# Supplementary note: substitutions in a nanobody directed at a bacterial SCP2 domain-containing protein

The target was an SCP2 domain-containing protein from bacteria, and the binder was a nanobody. Residues are numbered sequentially along each chain.

Target sequence: MASITHDLIEIAYKRFVEELPALEKLRLVARLELRGRGDVQVFRVSAPGPEISKGEPEDSRIEISVPRADFNDLADADLEHWHAAFEHGVVRVGGDPGVIRLLGGVIAKHEARTKLKKGR

Starting nanobody, the first working design: QVQLVESGGGLVQAGGSLRLSCVVSGSVSRRYIMGWYRQAPGKQRELVAAIIGRDKLKYVDSVKGRFTISKDNAKKTVYLQMNSLKPEDTADYFCNLTPLRDLDSGVWGQGTQVTVSS

A model of the two together, with the target as the first chain:
Amino acid sequence: MASITHDLIEIAYKRFVEELPALEKLRLVARLELRGRGDVQVFRVSAPGPEISKGEPEDSRIEISVPRADFNDLADADLEHWHAAFEHGVVRVGGDPGVIRLLGGVIAKHEARTKLKKGR
Amino acid sequence: QVQLVESGGGLVQAGGSLRLSCVVSGSVSRRYIMGWYRQAPGKQRELVAAIIGRDKLKYVDSVKGRFTISKDNAKKTVYLQMNSLKPEDTADYFCNLTPLRDLDSGVWGQGTQVTVSS
């Protein structure tokens, strides 16, 4: 299973783009940090694609840090689960403040529409 | 405790087809990988096909276009449709379930033999 983490990153990317197509147009590069038991793996993930490479990126504008087990569980989850994980401190987001504000606005608008659409 | 029961193996002539089934019983974690592996005598067990999470499919190159993995969540069953079988497909076929939160905790079935005669 040498490539399972790569497959999970692809799944997560696809889920994000399905719910938030506008994000792919921003052509963002993310630093994804997966925290294990005694190790940390870092990936460069870029839109569109995704293009995924292992190692420290030099050109990332956003940083996402998640425990590996939680990432594996969240990879196939919808945006609502990711947002809850962020609110509870499981998913940590950093990087360029301007980019973070932009993403926050896009996500907040989407979530408002989703809550209204579900009517619950 | 999760248990996996494979069925559908047998003897078939080259060019033929078989459909393997893997029935999952017991309590299953929220998210997992379901896969088919095979092991020929004297060789290491290798991945044949997998469903990762909800719907991401993965195949080893040698079976692409010939084999199809699918699942029926209501029946808790995973299938492997094997078409255009070749003698090199001869192996014991094993079903595996691996929880995504703990990739080292996979569970194996007992296997079902597929023999493809020329």

Interfaces were modelled and binding effects predicted by scoring those models; nothing was measured.

## 1. Arg30 to Tyr, Ile52 to Val, Lys56 to Leu

In the working design, Arg30 (CDR1) formed a salt bridge with target Asp73. In CDR2, Ile52 lay against target Ile4, Asp7 and Ile11, while Lys56 rested on Asp7 and Ile11 and formed a salt bridge with Glu10. The triple mutant was predicted to leave the binder less able to bind the target, and the working design was kept. Tyr30 had no lasting contact, Val52 only grazed Leu8 and Ile11, and Leu56 still covered Asp7 and Ile11. The loss of two salt bridges to acidic residues may have contributed, but the three effects cannot be separated.

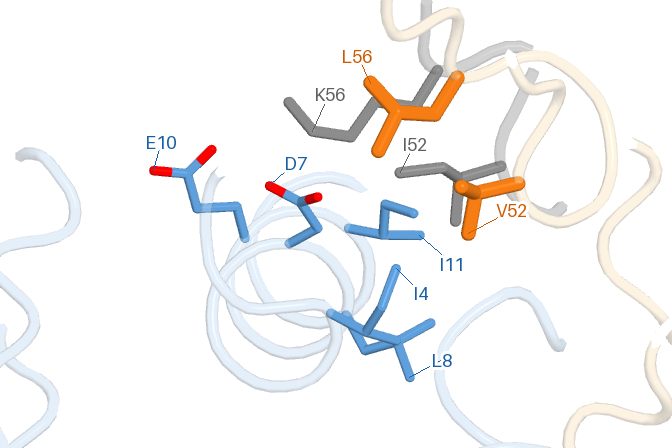
Close-up of Ile52 to Val and Lys56 to Leu, with the old side chains in gray, the new ones in orange and target residues Ile4, Asp7, Leu8, Glu10 and Ile11 in blue. Dashes in these pictures mark polar contacts in a single prediction; the description keeps to bonds found in a majority of the models.

## 2. Leu103 to Ala

Leu103, in CDR3, made only slight contact with target Ile4 and Asn72. Upon its substitution by Ala, the complex with the target was predicted to form far less readily, so Leu103 stayed. Ala103 had no steady contact, and binder Arg31 lost its contact with target Ala77. Alanine offers less nonpolar surface than leucine, yet contacts this slight do not explain so large a drop.

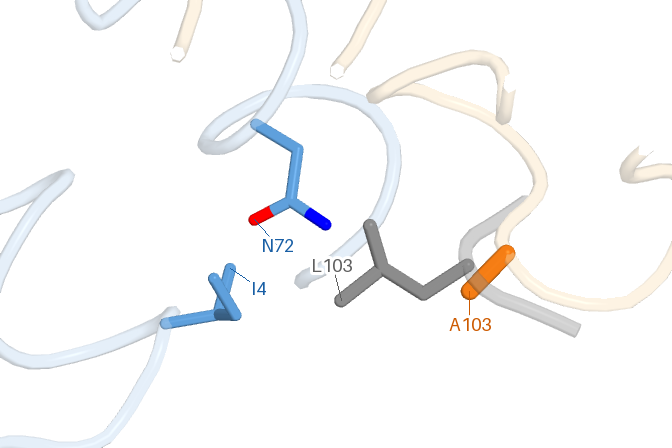
Close-up of Leu103 to Ala, with target residues Ile4 and Asn72.

## 3. Arg31 to Ile

Arg31, in CDR1, lay against target Ala77. The complex formed by the target and the binder bearing Arg31 to Ile was predicted to be looser than with the working design, which therefore remained in place. Ile31 rested on target Asp76 instead, and binder Asp55 gained a salt bridge with target Lys14. An uncharged, nonpolar side chain is probably a poor partner for an acidic residue, and the new salt bridge evidently did not make up the difference.

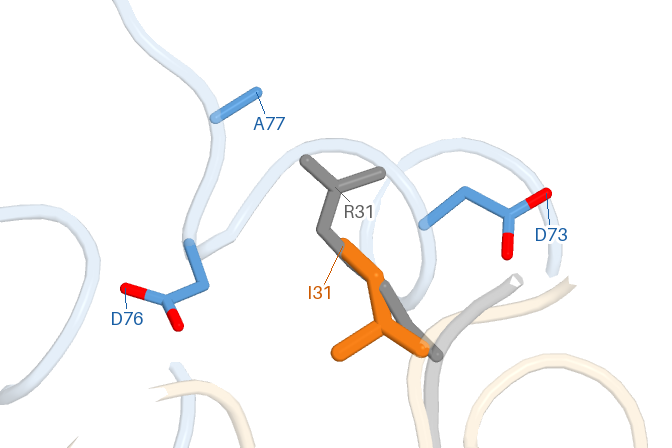
Close-up of Arg31 to Ile, with target residues Asp73, Asp76 and Ala77.

## 4. Leu100 to Tyr, Arg101 to Leu

Both residues sit in CDR3. Leu100 packed against target Leu8 and Asn72, and its backbone hydrogen-bonded to Asn72. Arg101 covered target Ala69 and Asp73 and formed salt bridges with Asp70 and Asp73. The double mutant was predicted to leave the binder far less able to bind the target, and neither substitution was retained. The model gave no dependable placement, so no new contacts can be described. Leucine cannot supply the charge that paired with the two aspartates, a likely part of the cause, though the share due to Tyr100 is unknown.

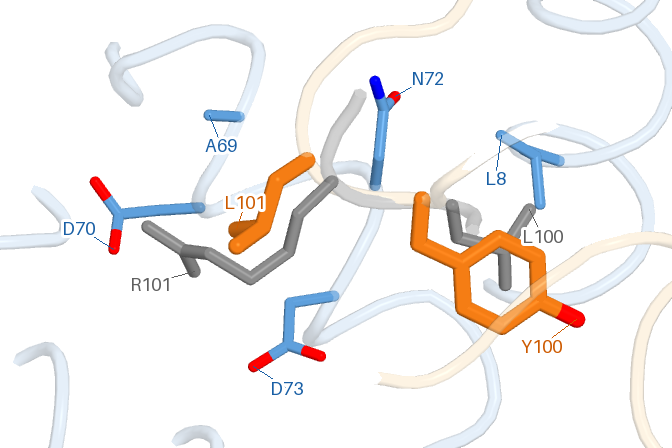
Close-up of Leu100 to Tyr and Arg101 to Leu, with target residues Leu8, Ala69, Asp70, Asn72 and Asp73.

## 5. Ile33 to Thr, Lys56 to Asn

Ile33 (CDR1) packed against target Met1 and Ile4, and Lys56 (CDR2) against Asp7 and Ile11, with a salt bridge to Glu10. Upon this pair of substitutions, the complex with the target was predicted to form about as readily as before; the working design was not replaced. Thr33 kept Ile4 but lost Met1. Asn56 kept Ile11 and hydrogen-bonded to Asp76, giving up Asp7 and Glu10. Elsewhere, binder Asp55 came near the like-charged Asp76, and Arg31 lost Ala77. The new hydrogen bond may have offset some of the lost contacts.

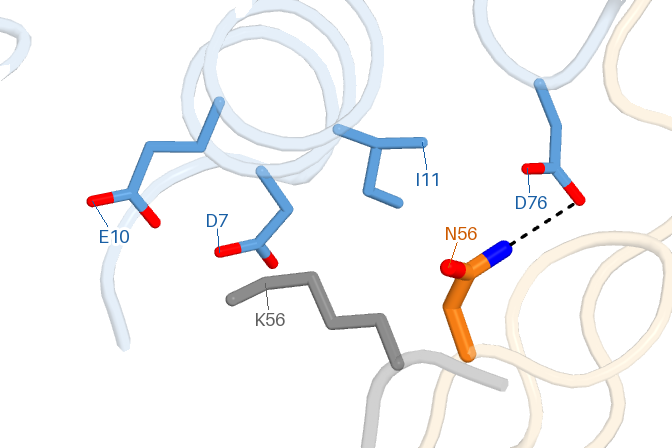
Close-up of Lys56 to Asn, with target residues Asp7, Glu10, Ile11 and Asp76.

## 6. Ser105 to Tyr

Ser105, toward the end of CDR3, had no steady contact with the target. The complex formed by the target and the binder bearing Ser105 to Tyr was predicted to be little different from that of the working design, which stood unchanged. Tyr105 did not reach the target either. An aromatic ring probably adds little where it has no target surface to cover.

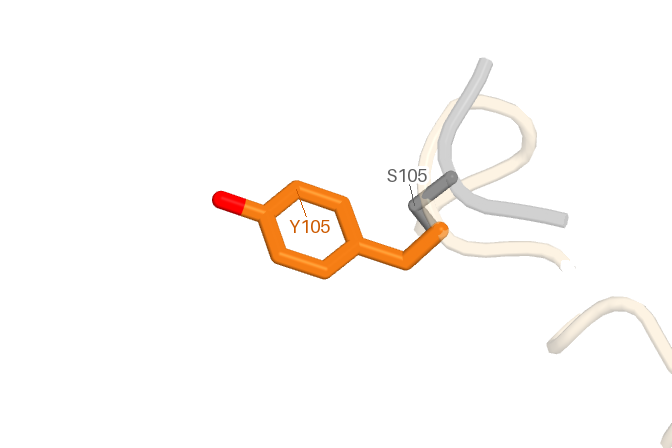
Close-up of Ser105 to Tyr, with no target residue close enough to be drawn.

## 7. Arg31 to His, Ile33 to Tyr, Leu103 to Tyr

In CDR1, Arg31 touched target Ala77 and Ile33 packed against Met1 and Ile4; in CDR3, Leu103 lightly touched Ile4 and Asn72. The triple mutant was predicted to leave the binder far less able to bind the target, and all three original residues were kept. No trustworthy arrangement of the complex emerged. Tyrosine is bulkier and more polar than the residues it replaced at 33 and 103, which may have suited the nonpolar contacts there poorly, but no single substitution can be held responsible.

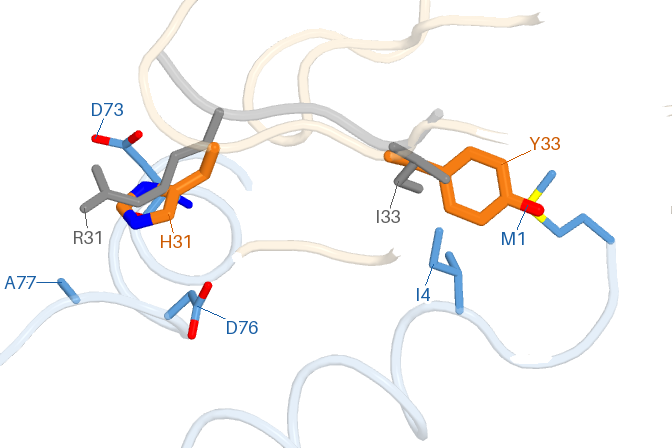
Close-up of Arg31 to His and Ile33 to Tyr, with target residues Met1, Ile4, Asp73, Asp76 and Ala77.

## 8. Arg54 to Phe, Lys56 to Pro, Leu100 to Met

Arg54 (CDR2) lay against target Arg15, a like charge, and Asp76. It formed a salt bridge with Asp76, and both its backbone and its side chain hydrogen-bonded there. Lys56 touched Asp7 and Ile11 and paired with Glu10; Leu100 packed against Leu8 and Asn72, with a backbone hydrogen bond to Asn72. Upon these substitutions, the complex with the target was predicted to form less readily, and the working design was carried on unaltered.

The binder shifted on the target. Phe54 and Pro56 had no steady contact, and Met100 kept only the backbone hydrogen bond. Arg31 gained a salt bridge with Asp76, Leu57 reached Ile11 and Leu103 reached Asn72, but Arg31 lost Ala77, Ile33 lost Ile4 and Ile52 lost Asp7. Removing two positive charges from an acidic surface probably hurt, though the contributions remain mixed.

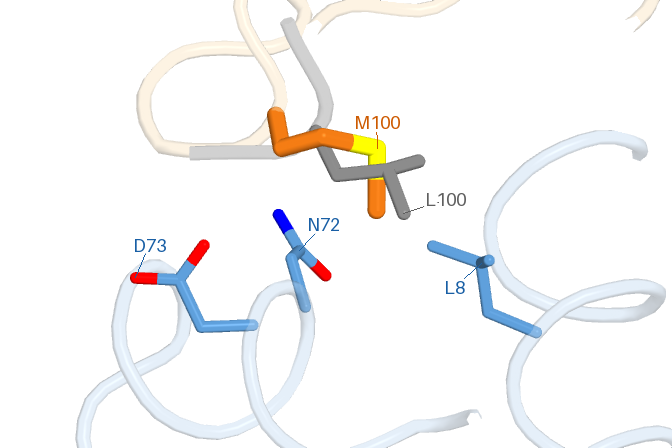
Close-up of Leu100 to Met, with target residues Leu8, Asn72 and Asp73.

## 9. Ile33 to Leu, Gly53 to Asp

Ile33 packed against target Met1 and Ile4, while Gly53, in CDR2, just brushed Asp76. The complex formed by the target and the binder bearing both substitutions was predicted to be far looser than with the working design, and neither was adopted. The binder could not be placed reliably. Asp53 would bring a negative charge toward Asp76, so repulsion is a plausible factor, but the effect of Leu33 was not isolated.

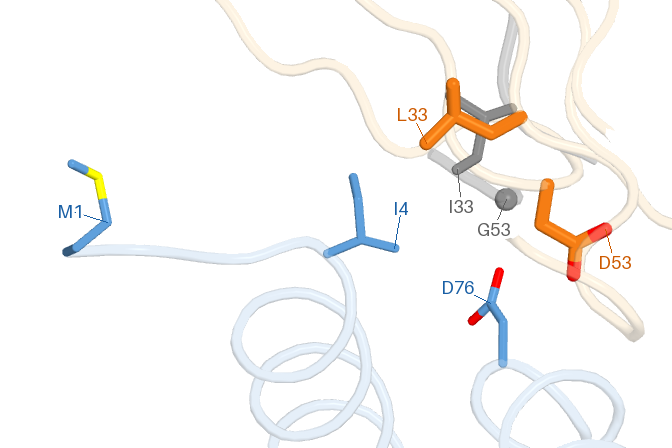
Close-up of Ile33 to Leu and Gly53 to Asp, with target residues Met1, Ile4 and Asp76.

## 10. Gly53 to Arg

Gly53 made its slight contact with target Asp76 in the working design. The Gly53 to Arg mutant was predicted to leave the binder about as able to bind the target, and glycine was retained. Arg53 lay against Asp76 and formed a salt bridge with it. Meanwhile, Arg31 lost Ala77, Ile33 lost Ile4 and Ile52 lost Ile11. The gain from opposite charges was perhaps cancelled by these losses.

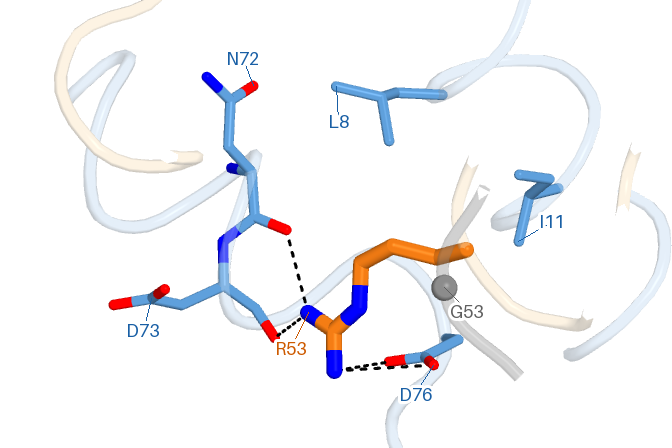
Close-up of Gly53 to Arg, with target residues Leu8, Ile11, Asn72, Asp73 and Asp76.

## 11. Lys56 to Trp

Lys56 rested on target Asp7 and Ile11 and held its salt bridge with Glu10. Upon its substitution by Trp, the complex with the target was predicted to form more readily, and this mutant became the working design. Trp56 gave up the salt bridge and Asp7 but covered Glu10, Ile11 and Lys14. Its broad aromatic surface probably compensated for the missing charge.

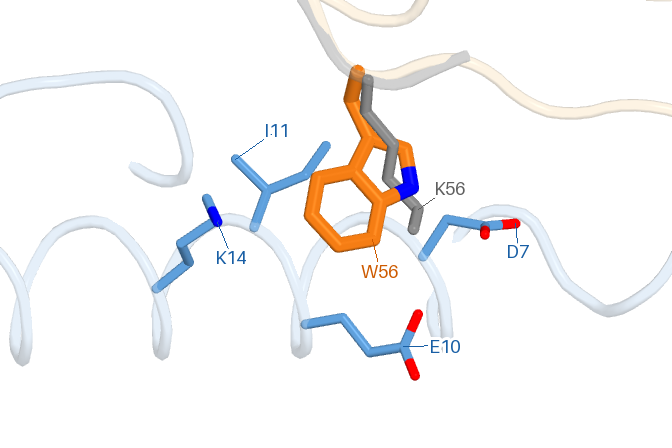
Close-up of Lys56 to Trp, with target residues Asp7, Glu10, Ile11 and Lys14.

## 12. Ile52 to Leu

In the working design, now carrying Trp56, Ile52 packed against target Asp7 and Ile11. The complex formed by the target and the binder bearing Ile52 to Leu was predicted to be far looser than with the working design, so Ile52 remained. Leu52 only grazed Ile11. Trp56 gained Asp7, but Arg54 lost its packing against Asp76 and both hydrogen bonds there. Leucine matches isoleucine in size and polarity, which suggests that side-chain shape matters here.

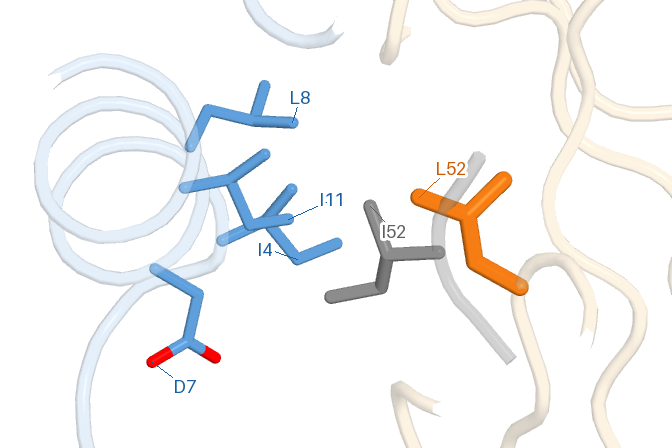
Close-up of Ile52 to Leu, with target residues Ile4, Asp7, Leu8 and Ile11.

## 13. Val28 to Ile, Gly53 to Pro

Val28, in CDR1, had no steady contact with the target; Gly53 lightly touched Asp76. The double mutant was predicted to leave the binder better able to bind the target, and both substitutions entered the working design. Ile28 still made no steady contact, while Pro53 lightly touched Ile11 and Asp76. Ile52 gained Leu8, Trp56 gained Asp7 and Lys58 gained Ile4, whereas Ile33 lost Ile4 and Arg54 lost both hydrogen bonds to Asp76. Proline adds nonpolar surface that glycine lacks, which may have helped, but the pair was not separated.

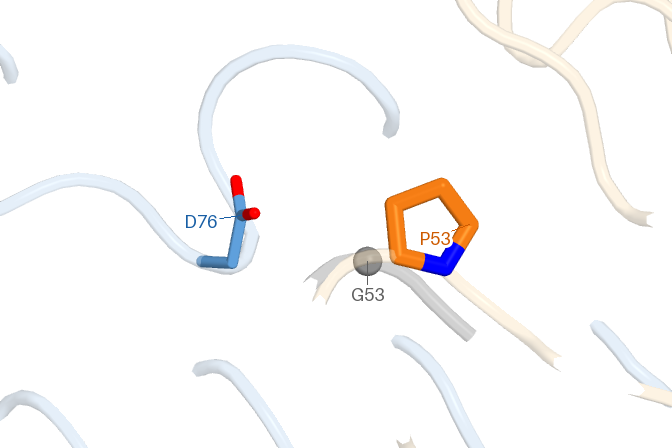
Close-up of Gly53 to Pro, with target residue Asp76.

## 14. Asp102 to Gln, Leu103 to His

Asp102 (CDR3) had no steady contact with the target, and its neighbor Leu103 packed against Ile4. Upon this double substitution, the complex with the target was predicted to form far less readily, and the working design stayed as it was. The modelled complex was too uncertain to read contacts from. Histidine is more polar than leucine and probably a weaker match for Ile4, although Gln102 may also have contributed.

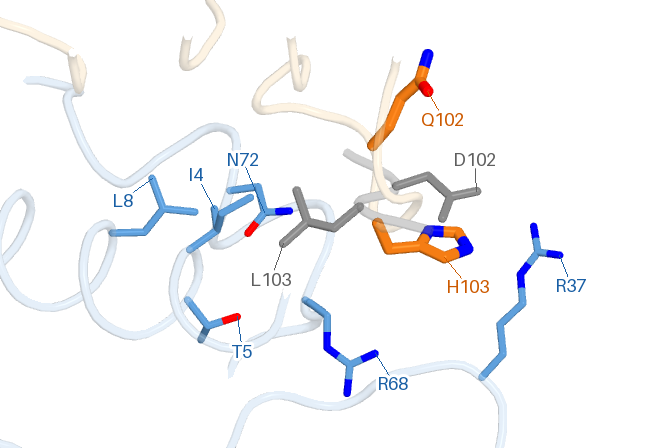
Close-up of Asp102 to Gln and Leu103 to His, with target residues Ile4, Thr5, Leu8, Arg37, Arg68 and Asn72.

## 15. Trp56 to Lys, Pro99 to Asp, Ser105 to Arg

Trp56 now covered target Asp7, Glu10, Ile11 and Lys14. Pro99 and Ser105, both in CDR3, had no steady contact. The complex formed by the target and the binder bearing these three substitutions was predicted to be tighter than with the working design, and all three were carried forward.

Lys56 again paired with Glu10 and rested on Ile11, while Asp99 and Arg105 stayed clear of the target. Ile33 regained Ile4, and Pro53 now packed against Leu8 and Asp76. In exchange, Arg31 lost a salt bridge with Asp73, Ile52 lost Leu8 and Lys58 lost its packing against Asp7. The restored charge pairing with Glu10 may have helped, but the contacts do not show what Asp99 or Arg105 contributed.

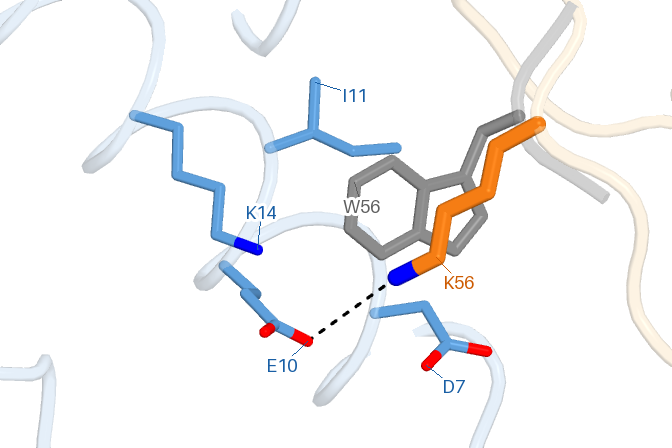
Close-up of Trp56 to Lys, with target residues Asp7, Glu10, Ile11 and Lys14.

## 16. Tyr59 to Phe, Arg101 to Asp

Tyr59, at the end of CDR2, barely reached target Met1. Arg101 packed against Ala69 and Asp73, its side chain hydrogen-bonded to the backbone of Ala69, and it formed salt bridges with Asp70 and Asp73. The double mutant was predicted to leave the binder far less able to bind the target, and it was set aside. No reliable contacts could be assigned. Asp101 would face two target aspartates with a like charge, a likely source of repulsion, though Phe59 was not tested alone.

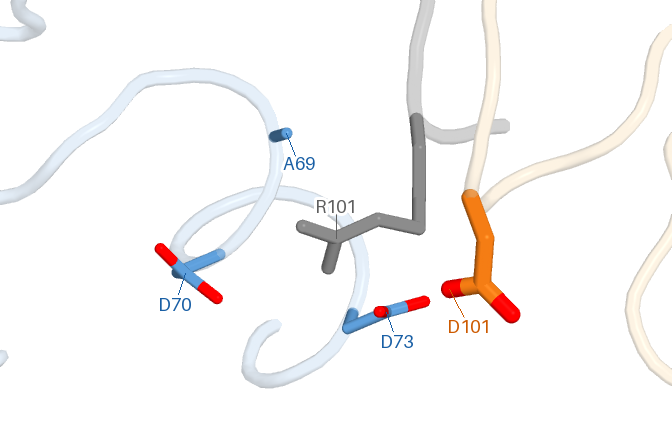
Close-up of Arg101 to Asp, laid onto the earlier design's pose, with target residues Ala69, Asp70 and Asp73.

## 17. Tyr59 to Trp, Arg101 to Asn

The same two positions were changed again, from the same starting contacts: Tyr59 close to target Met1, and Arg101 bound to Ala69, Asp70 and Asp73. Upon these substitutions, the complex with the target was predicted to form far less readily, and Tyr59 and Arg101 were kept. Again the model offered no settled interface. Asparagine is polar but uncharged, so it could not replace the salt bridges; the role of Trp59 remains open.

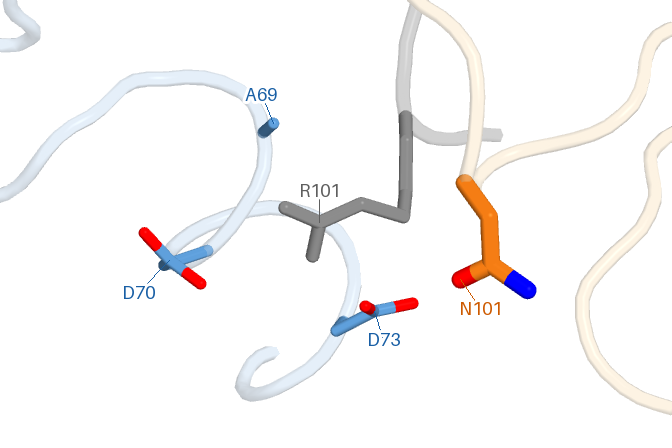
Close-up of Arg101 to Asn, laid onto the earlier design's pose, with target residues Ala69, Asp70 and Asp73.

## 18. Ile52 to Met, Arg54 to His, Arg101 to Tyr

Ile52 packed against target Asp7 and Ile11. Arg54 lay against Ile11, Arg15 and Asp76 and formed a salt bridge with Glu18, despite the like charge of Arg15 nearby. Arg101 held its contacts with Ala69, Asp70 and Asp73. The complex formed by the target and the binder bearing all three substitutions was predicted to be far looser than with the working design, which was left intact. The new side chains could not be positioned with confidence. Tyrosine lacks arginine's positive charge, which probably cost the pairing at 101, but the three effects are inseparable.

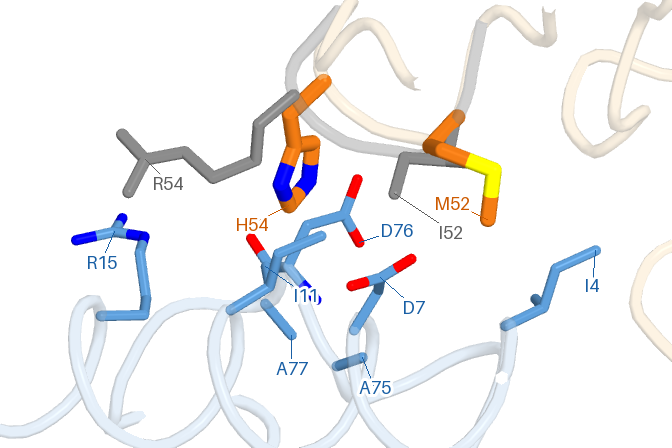
Close-up of Ile52 to Met and Arg54 to His, laid onto the earlier design's pose, with target residues Ile4, Asp7, Ile11, Arg15, Ala75, Asp76 and Ala77.

## Final design and what this target favors

The best design was the mutant from section 15. It differed from the start by Val28 to Ile, Gly53 to Pro, Pro99 to Asp and Ser105 to Arg, with Lys56 back in place, and was predicted to bind far better than the start.

Final nanobody: QVQLVESGGGLVQAGGSLRLSCVVSGSISRRYIMGWYRQAPGKQRELVAAIIPRDKLKYVDSVKGRFTISKDNAKKTVYLQMNSLKPEDTADYFCNLTDLRDLDRGVWGQGTQVTVSS

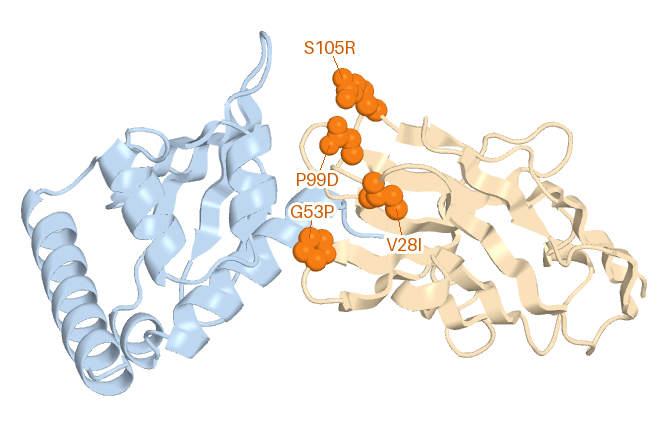
The whole final complex, with the target in pale blue, the binder in pale orange and the side chains that differ from the start as orange spheres.

The predictions favor a binder that sets positive charges against the target's acidic residues and small nonpolar side chains between them. Arg101 should stay arginine: Leu, Asp, Asn and Tyr all accompanied large predicted losses, though always alongside other substitutions. Arg31 also merits keeping, since Ile alone was worse. Arg54 and Lys58 pair with Glu18 and Asp7 in the final model; replacements of Arg54 fared badly only in combinations, and Lys58 was never varied.

Among nonpolar positions, Ile52 and Leu103 have the clearest support, because Leu at 52 and Ala at 103 each caused a large predicted loss alone. Leu100 appears worth keeping, with less certainty. Ile33 contacts Ile4; Thr was tolerated alongside Asn56, whereas Tyr and Leu appeared only in much poorer combinations.

Position 56 is more flexible. Lys can pair with Glu10 and Trp can cover the surrounding surface, while Leu and Pro appeared only in weaker combinations. At 53, Pro is favored within its pair, Arg was neutral, and Asp is best avoided near Asp76. The benefits linked to positions 28, 99 and 105, which do not touch the target, remain unexplained.